Scientist: A tyrosine sits at the end of a helix, just short of the target's C-terminus, offering both an aromatic ring and a hydroxyl. The target is L-dopachrome isomerase from Cucujiformia: MPYFCLETNVPDEKIPADLPAKLCEVMAESSAKPLDVCCASVTGGVKMSWGGNNEPAALATFVGLAAIGVIGVEENKKHTKAFTDYLTKSIGIRADRIYITFIDAKTSGLGSKGTTYHEIYGF

The starting binder is an antibody Fv: VH: QVQLVQSGAEVKKPGSSVKVSCKASGGDDYDDYDSWVRQAPGQGLEYLGEVVEFLAFVNYNKKFKGRVTITADKSTSTAYMELSSLRSEDTAVYYCARRVYLMDGGTKSSNYWGQGTMVTVSS VL: DVVMTQSPLSLPVTLGQPASISCRSSQSLLDKDGYIGLNWFQQRPGQSPRRLIYKTSKRDSGVPDRFSGSGSGTDFTLKISRVEAEDVGVYYCMQRIFPVRTFGQGTKLEIK

Predicted starting complex, target first:
């Protein structure tokens, strides 16, 4: 974990099929986590308005854990630059038309394998 | 039942490194939480660190100032602890411990310990 | 780091009598989500440690019901209702709320 969810009005046919895999690579590097704990999803063709127009735009959510050094003031600046640079390059969205919301899920707020990470890890 | 078998006793010179292994058998491959604890002769228990595989996170006791490296190899079910720049005060029995969660309808938490590895640091 | 302080450090007990070990933390062990991460361990002579109690009061598998744990905040207690010969050893508390896990100094339980 972390994981990244992207919504964009860029049409699906203009989104590379490997964009989710590439976003995992970006995430792994910016968070210093192995690729195999990263997850990404992409939804294209979303009806989206930003500033009263339909130019390319994106709304994204980055979910991680502050407790393991993935979420924080400086960490989120690093993530924002890495994802913005890649999305601009790969699907042509201007940097000023991308919002990324960062969420510290906390171990008590993250469920996997039939339980919470707080039950498993204890903080 | 999980059994943890550690590598054999070692005698080391000051300034060298030691790498202790901890092989698990009879357990589930899920939820590998390998903790390392040491005990100097006649003294109490001291925490070195733990690895949390799901979070790809290693939690170290900062008292050791980066001299401890904890790793795991899932393919062999073996965890490792390496202590560098050895000093005479590092003479101790080193224990691995594992917490195991059963995910098949169970909420059980079990705590298993290796037999200990004596590391003696002498000139 | 959170300092864990046990008392007494040496506990001679008559066989069949109760025993009580105190553990105090330098900071509250109640996390922001209401969890309390205090564990108790037993180390019999010549053996590896084993966990007796986790989450302050929950007994580990195979631990006899004569062992009980209680406490809150900064003050915790391990009780043995009737000490048996097999209970000889050193008992440690440990906090698991803060990232650097810390142990108490240990309490050596002996039969008089």
């Amino acid at each position: 974990m972390p994981y990244f969810c992207l919504e964009t009005n860029v049409p699906d046919e203009k989104i590379p099929a490997d964009l989710p895999a590439k976003l995992c690579e970006v995430m792994a590097e910016s968070s210093a986590k192995p690729l195999d704990v990263c997850c990404a999803s992409v939804t294209g063709g979303v009806k989206m308005s930003w500033g009263g127009n339909n130019e390319p735009a994106a709304l994204a959510t980055f979910v991680g854990l502050a407790a393991i050094g993935v979420i924080g003031v400086e960490e989120n600046k690093k993530h924002t630059k890495a994802f913005t640079d890649y999305l601009t390059k790969s699907i042509g969205i201007r940097a000023d038309r991308i919002y990324i919301t960062f969420i510290d899920a906390k171990t008590s707020g993250l469920g996997s394998k039939g339980t919470t990470y707080h039950e498993i890890y204890g903080f | 039942q999980v059994q943890l078998v550690q590598s054999g006793a070692e005698v080391k010179k000051p300034g060298s490194s030691v790498k202790v292994s901890c092989k698990a058998s009879g357990g589930d491959d899920y939820d590998d939480y390998d903790s390392w604890v040491r005990q100097a002769p006649g003294q109490g228990l001291e925490y070195l660190g733990e690895v949390v595989e799901f979070l790809a996170f290693v939690n170290y006791n900062k008292k050791f100032k980066g001299r401890v490296t904890i790793t795991a190899d899932k393919s062999t079910s073996t965890a490792y602890m390496e202590l560098s720049s050895l000093r005479s005060e590092d003479t101790a029995v080193y224990y691995c411990a594992r917490r195991v969660y059963l995910m098949d309808g169970g909420t059980k938490s079990s705590n298993y310990w290796g037999q200990g590895t004596m590391v003696t640091v002498s000139s | 780091d959170v300092v864990m302080t046990q008392s007494p450090l040496s506990l001679p007990v008559t066989l069949g009598q109760p025993a009580s070990i105190s553990c105090r933390s330098s900071q509250s062990l109640l996390d922001k989500d209401g969890y309390i991460g205090l564990n108790w361990f037993q180390q019999r002579p010549g053996q590896s440690p084993r966990r007796l109690i986790y989450k302050t009061s929950k007994r580990d598998s195979g631990v006899p019901d004569r062992f009980s744990g209680s406490g809150s905040g900064t003050d915790f207690t391990l009780k043995i209702s009737r000490v048996e010969a097999e209970d000889v050893g050193v008992y440690y508390c440990m906090q698991r709320i803060f990232p650097v896990r810390t142990f108490g100094q240990g309490t050596k339980l002996e039969i008089k």

Colleague: All structures and binding effects here come from prediction, with no laboratory measurement behind them. H: and L: mark the antibody's heavy and light chains, target residues have no prefix, and numbering runs sequentially along each chain.

Scientist: What does H:M103A + L:R101L do?

Colleague: It is predicted to be neutral, so the start remains the working design. The replacements shorten a CDR-H3 side chain and remove a CDR-L3 charge, but neither design docks reliably enough to compare contacts.

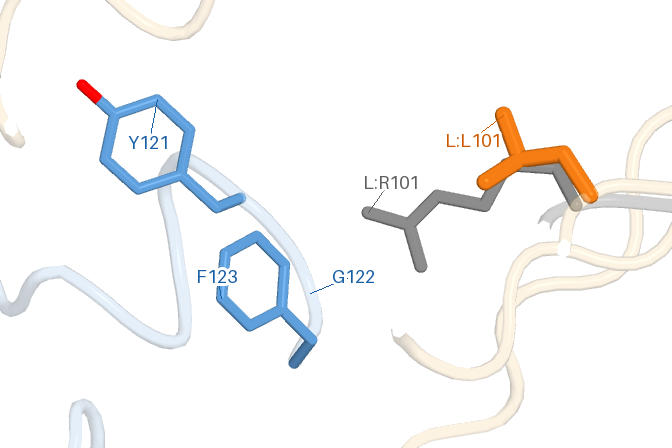
L:R101L is shown with the old side chain gray, the new one orange, and target Tyr121, Gly122 and Phe123 blue. Here and below, any dashes link polar atoms that lie close in one sampled model; the text goes by what most predictions agree on, which may be fewer bonds.

Scientist: And H:D32S + L:Y35W?

Colleague: The modelled interface improves, and both are kept. In CDR-L1, L:Trp35 lays its broad ring against His118, while H:Ser32 makes no lasting contact. That suggests the tryptophan helps, though the two are not assessed separately.

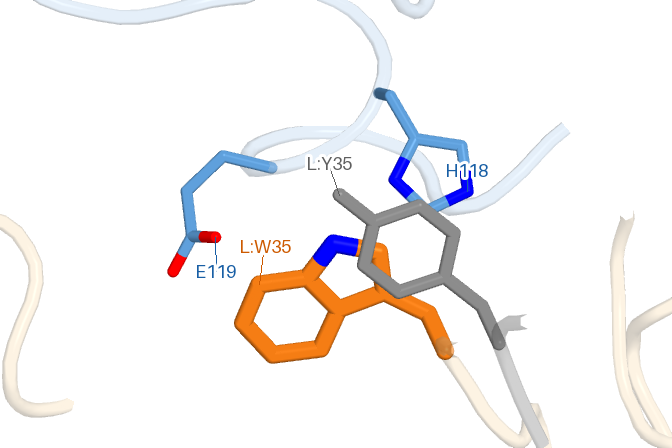
L:Y35W is shown with target His118 and Glu119.

Scientist: What about H:F54V + H:F57L, in CDR-H2?

Colleague: This variant scores below the working design and is dropped. H:Phe54 rests against Tyr117, Ile120 and Tyr121, and H:Phe57 against Ile68. With smaller aliphatic side chains, the binder's placement becomes uncertain, perhaps because they cover less of that surface.

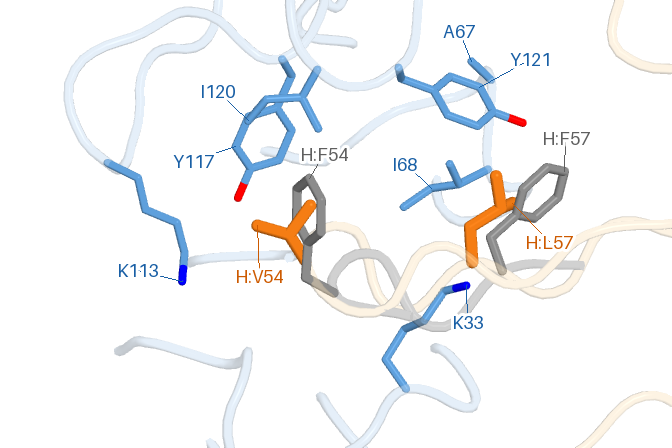
H:F54V + H:F57L is shown with target residues including Ile68, Tyr117, Ile120 and Tyr121.

Scientist: How does H:Y101N + L:I97H fare?

Colleague: It is predicted to be damaging, and neither is kept. H:Tyr101 in CDR-H3 lies against Glu119 and Ile120, whereas L:Ile97 has no steady partner. The variant has no dependable placement, plausibly because it lacks the tyrosine ring.

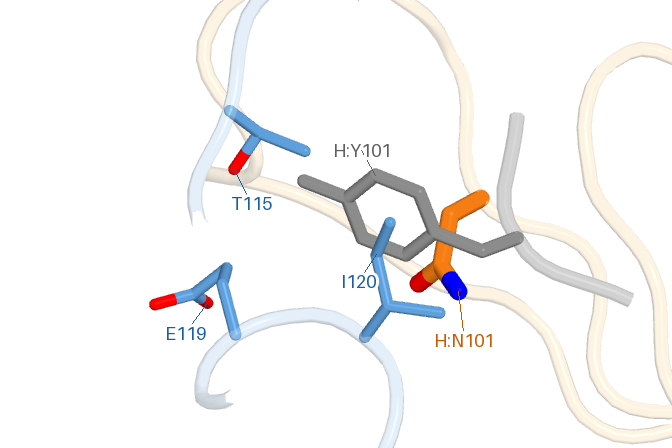
H:Y101N is shown with target Thr115, Glu119 and Ile120.

Scientist: And H:Y30D + H:L55F?

Colleague: The modelled interaction gets stronger, and both carry forward. H:Leu55 contacts Ile68, Tyr117 and Tyr121, with a backbone hydrogen bond to Lys33. Phenylalanine keeps these and reaches Met1, Leu65 and Phe123, probably filling this hydrophobic patch better. Position H:30 has no lasting contact either way. Elsewhere, H:Phe54 trades Ile120 for Val37, and L:Arg96 gains a hydrogen bond to Gly122's backbone.

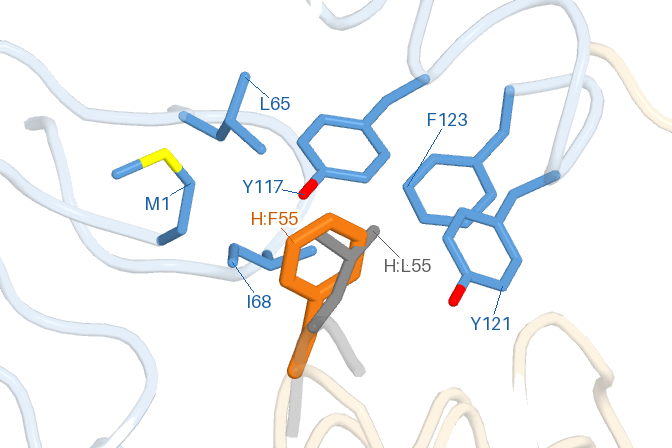
H:L55F is shown with target Met1, Leu65, Ile68, Tyr117, Tyr121 and Phe123.

Scientist: What happens with H:Y33F + H:F57L?

Colleague: It scores far below the working design and is discarded. H:Tyr33 touches Tyr121 and H:Phe57 touches Ile68 beforehand; afterwards, no reliable docking emerges. Both variants with H:Leu57 lose ground, which makes it a suspect, but each has another replacement.

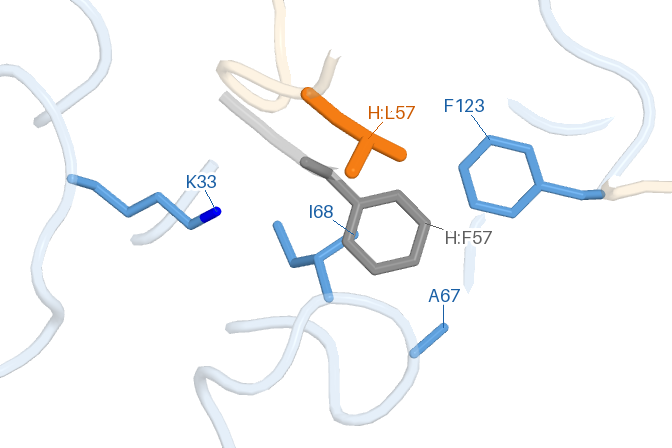
H:F57L is shown with target Lys33, Ala67, Ile68 and Phe123.

Scientist: And L:R96Y + L:R101F, in CDR-L3?

Colleague: The modelled interface deteriorates, so the arginines stay. L:Arg96 hydrogen-bonds to the backbone of Tyr121 and Gly122, while tyrosine merely leans on Gly122. L:Phe101 loses the arginine's faint touch on Phe123. H:Arg99 gains packing and a backbone hydrogen bond at Tyr121, apparently too little to compensate.

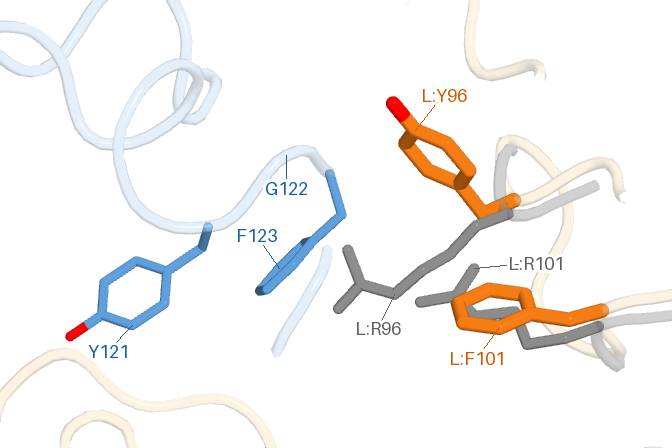
L:R96Y + L:R101F is shown with target Tyr121, Gly122 and Phe123.

Scientist: What does H:F54E do alone?

Colleague: It is predicted to be advantageous and joins the working design. Phenylalanine offers only packing, against Val37, Tyr117 and Tyr121. Glutamate still lies against Tyr117, but forms a salt bridge with Lys113 and hydrogen bonds to both tyrosines. A carboxylate seems well matched to that cluster of amine and hydroxyls. Meanwhile, H:Phe55 exchanges Leu65 for Val37.

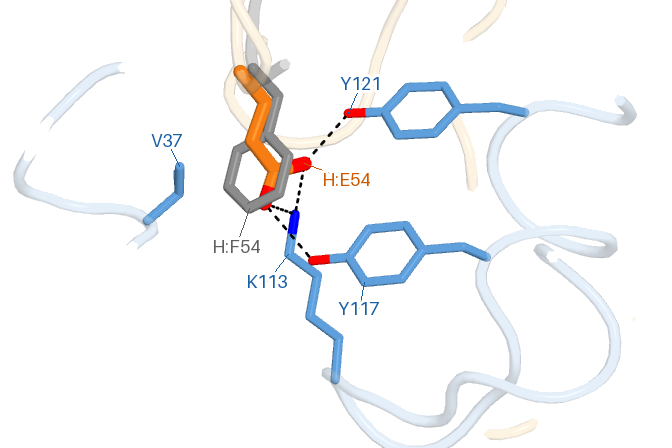
H:F54E is shown with target Val37, Lys113, Tyr117 and Tyr121.

Scientist: How about H:R99F + H:Y101G?

Colleague: The modelled interaction gets much weaker, and the pair is dropped. H:Tyr101 covers Thr115, Glu119 and Ile120, whereas glycine only grazes Ile120 and may loosen the loop. H:Phe99 loses the arginine's slight contact with Glu119 and Ile120. L:Lys32 also ends up near the like-charged Lys106, so several causes are possible.

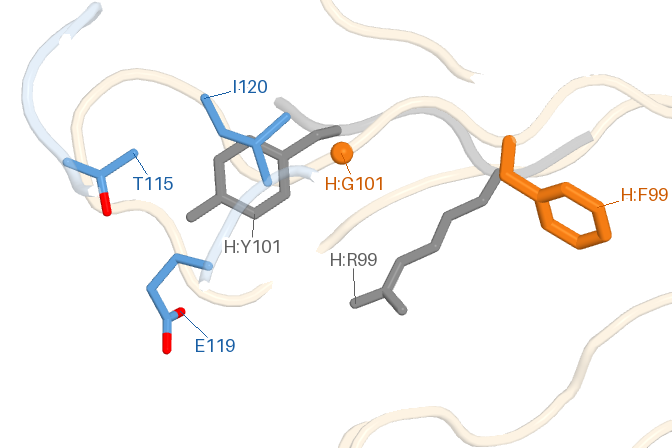
H:R99F + H:Y101G is shown with target Thr115, Glu119 and Ile120.

Scientist: And H:Y33T + H:V52I + H:F57H?

Colleague: This variant scores above the working design and replaces it. H:His57 retains the contact with Ile68 and adds hydrogen bonds to Lys33 and Ile68's backbone, which a phenyl ring cannot make. H:Ile52 meets Tyr121 and Phe123 as valine does, while H:Thr33 largely withdraws from Tyr121. The histidine is a plausible contributor, but is not isolated.

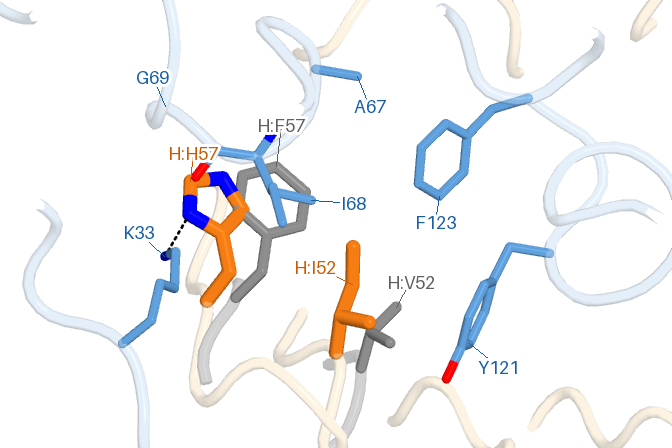
H:V52I + H:F57H is shown with target residues including Lys33, Ile68, Tyr121 and Phe123.

Scientist: What comes of H:T107D + L:I97N?

Colleague: It is predicted to be beneficial, and both are retained. Neither original residue has a steady contact. H:Asp107 hydrogen-bonds to Thr115 and sits against Glu119 despite their like charges, while L:Asn97 brushes Gly122 and Phe123. L:Trp35 gains a hydrogen bond to Glu119, L:Arg101 gains one to Tyr121's backbone, and L:Pro99 meets Phe123, so the benefit may be spread across loops.

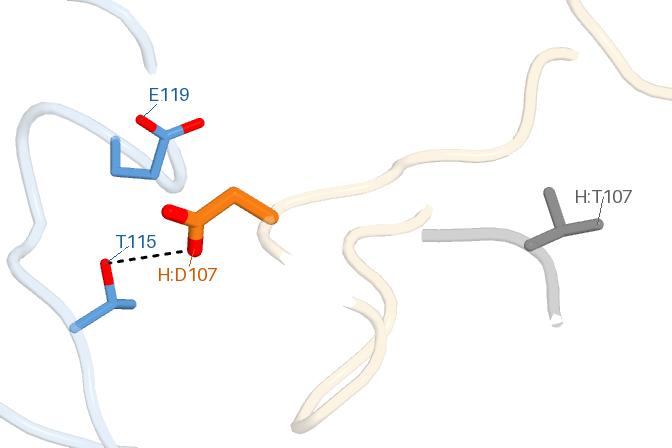
H:T107D is shown with target Thr115 and Glu119, with the old binder overlaid on the new pose.

Scientist: And H:D31L + H:A56M + L:D60S?

Colleague: It is predicted to be tolerated, without gain, so the working design stands. H:Leu31 still touches Lys113 but gives up the aspartate's salt bridge. H:Met56 contacts Pro34 just as alanine does, position L:60 stays unengaged, and L:Trp35 loses its bond to Glu119. The contacts don't explain why those losses cost so little.

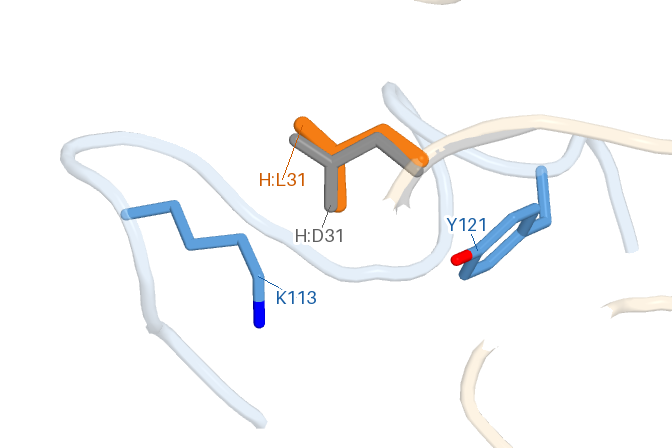
H:D31L is shown with target Lys113 and Tyr121.

Scientist: What about H:E54Y?

Colleague: It is predicted to be deleterious, so glutamate stays. Tyrosine rests on Val37, forfeiting the salt bridge to Lys113 and the hydrogen bonds to Tyr117 and Tyr121. H:His57 also loses its bond to Ile68's backbone. Glutamate outscores both aromatic residues here, supporting the value of its polar network.

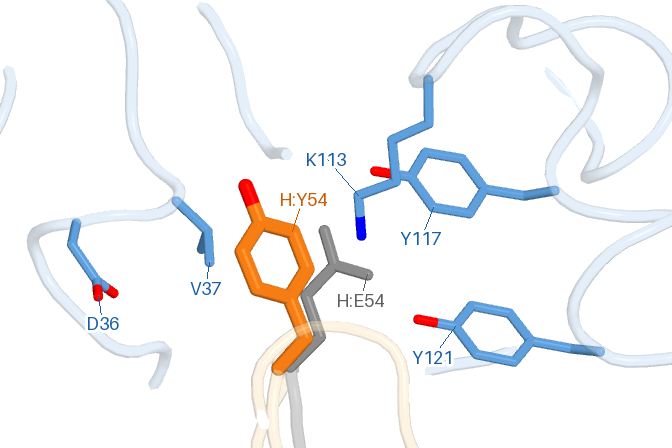
H:E54Y is shown with target Asp36, Val37, Lys113, Tyr117 and Tyr121.

Scientist: And H:I52E + H:Y101G?

Colleague: The modelled interface deteriorates, and neither is adopted. H:Glu52 keeps the contact with Tyr121, hydrogen-bonds to it and reaches Ile120, but lets go of Phe123. H:Gly101 loses Thr115 and Ile120, and H:Asp107 leaves Glu119. The missing ring may again matter, as may placing a charge among hydrophobic residues.

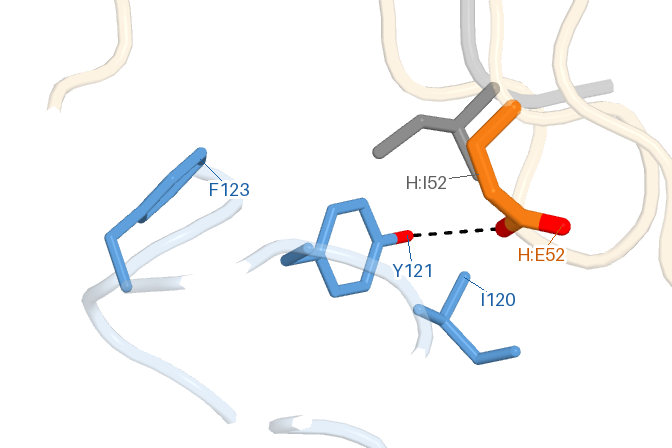
H:I52E is shown with target Ile120, Tyr121 and Phe123.

Scientist: How does H:D31L + L:F98E compare?

Colleague: It scores about level with the working design and is not carried forward. H:Leu31 again touches Lys113 without the salt bridge, suggesting that bridge is dispensable. Neither residue at L:98 holds a steady contact.

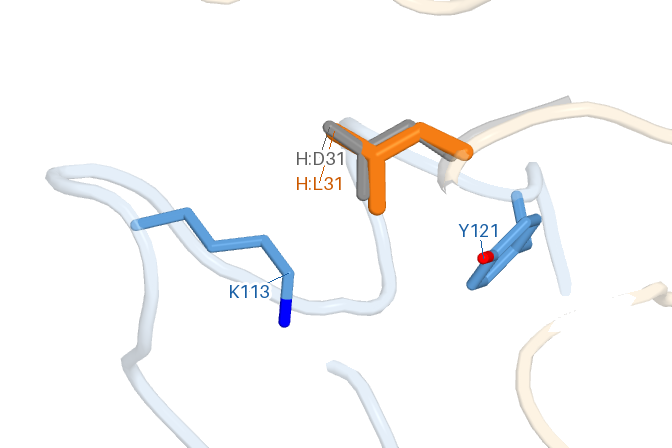
H:D31L is shown with target Lys113 and Tyr121.

Scientist: And L:F98E alone?

Colleague: It is predicted to be neutral, so phenylalanine stays. The ring has no lasting partner and glutamate only skims Gly122 and Phe123, as expected of a peripheral position.

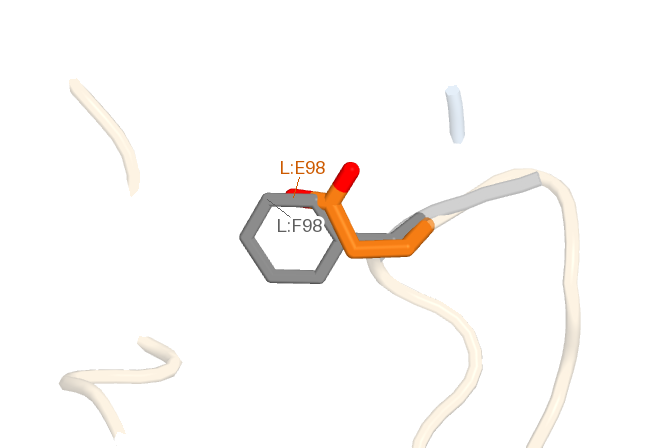
L:F98E is shown with no target residue close enough to draw.

Scientist: Which design is best overall?

Colleague: The working design, which scores far above the start and has a confidently predicted interface. It carries H:Y30D + H:D32S + H:Y33T + H:V52I + H:F54E + H:L55F + H:F57H + H:T107D + L:Y35W + L:I97N.

Its sequence is: VH: QVQLVQSGAEVKKPGSSVKVSCKASGGDDDDSTDSWVRQAPGQGLEYLGEVIEEFAHVNYNKKFKGRVTITADKSTSTAYMELSSLRSEDTAVYYCARRVYLMDGGDKSSNYWGQGTMVTVSS VL: DVVMTQSPLSLPVTLGQPASISCRSSQSLLDKDGWIGLNWFQQRPGQSPRRLIYKTSKRDSGVPDRFSGSGSGTDFTLKISRVEAEDVGVYYCMQRNFPVRTFGQGTKLEIK

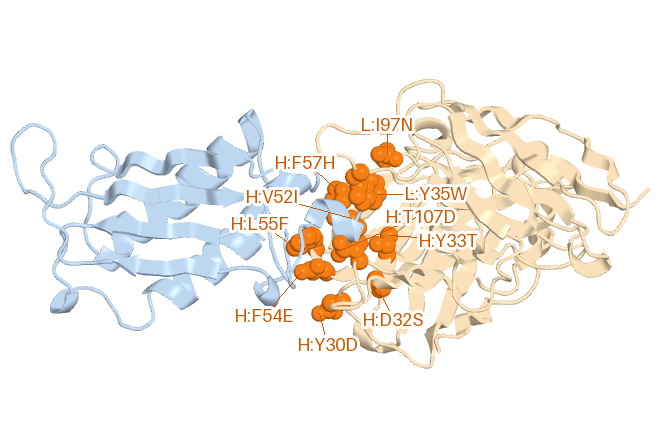
The final complex is shown with the target pale blue, the binder pale orange, and side chains that differ from the start as orange spheres.

Scientist: So what does this target want from a binder?

Colleague: The predictions favor a CDR-H2 that surrounds Tyr121 with both packing and polar contacts. The clearest evidence is for glutamate at H:54, linking Lys113, Tyr117 and Tyr121. Combined replacements suggest phenylalanine at H:55, a branched hydrophobic residue at H:52, and histidine at H:57, which in the final model bonds to the backbone of Ala67 and Ile68.

Along the helix and its tail, they favor H:Tyr101 against Thr115 and Ile120, a hydrogen-bond acceptor at H:107 for Thr115, and L:Trp35 against His118. Arginines at L:96 and L:101 supply hydrogen bonds to the backbone around Tyr121 and Gly122. Positions H:31, H:56, L:60 and L:98 look permissive for the replacements tried.

The predictions argue against an aromatic residue at H:54. Less certainly, since these only appear in combination, they also disfavor leucine at H:57, a charge at H:52, removing the ring at H:101, and exchanging the interface arginines for aromatic residues.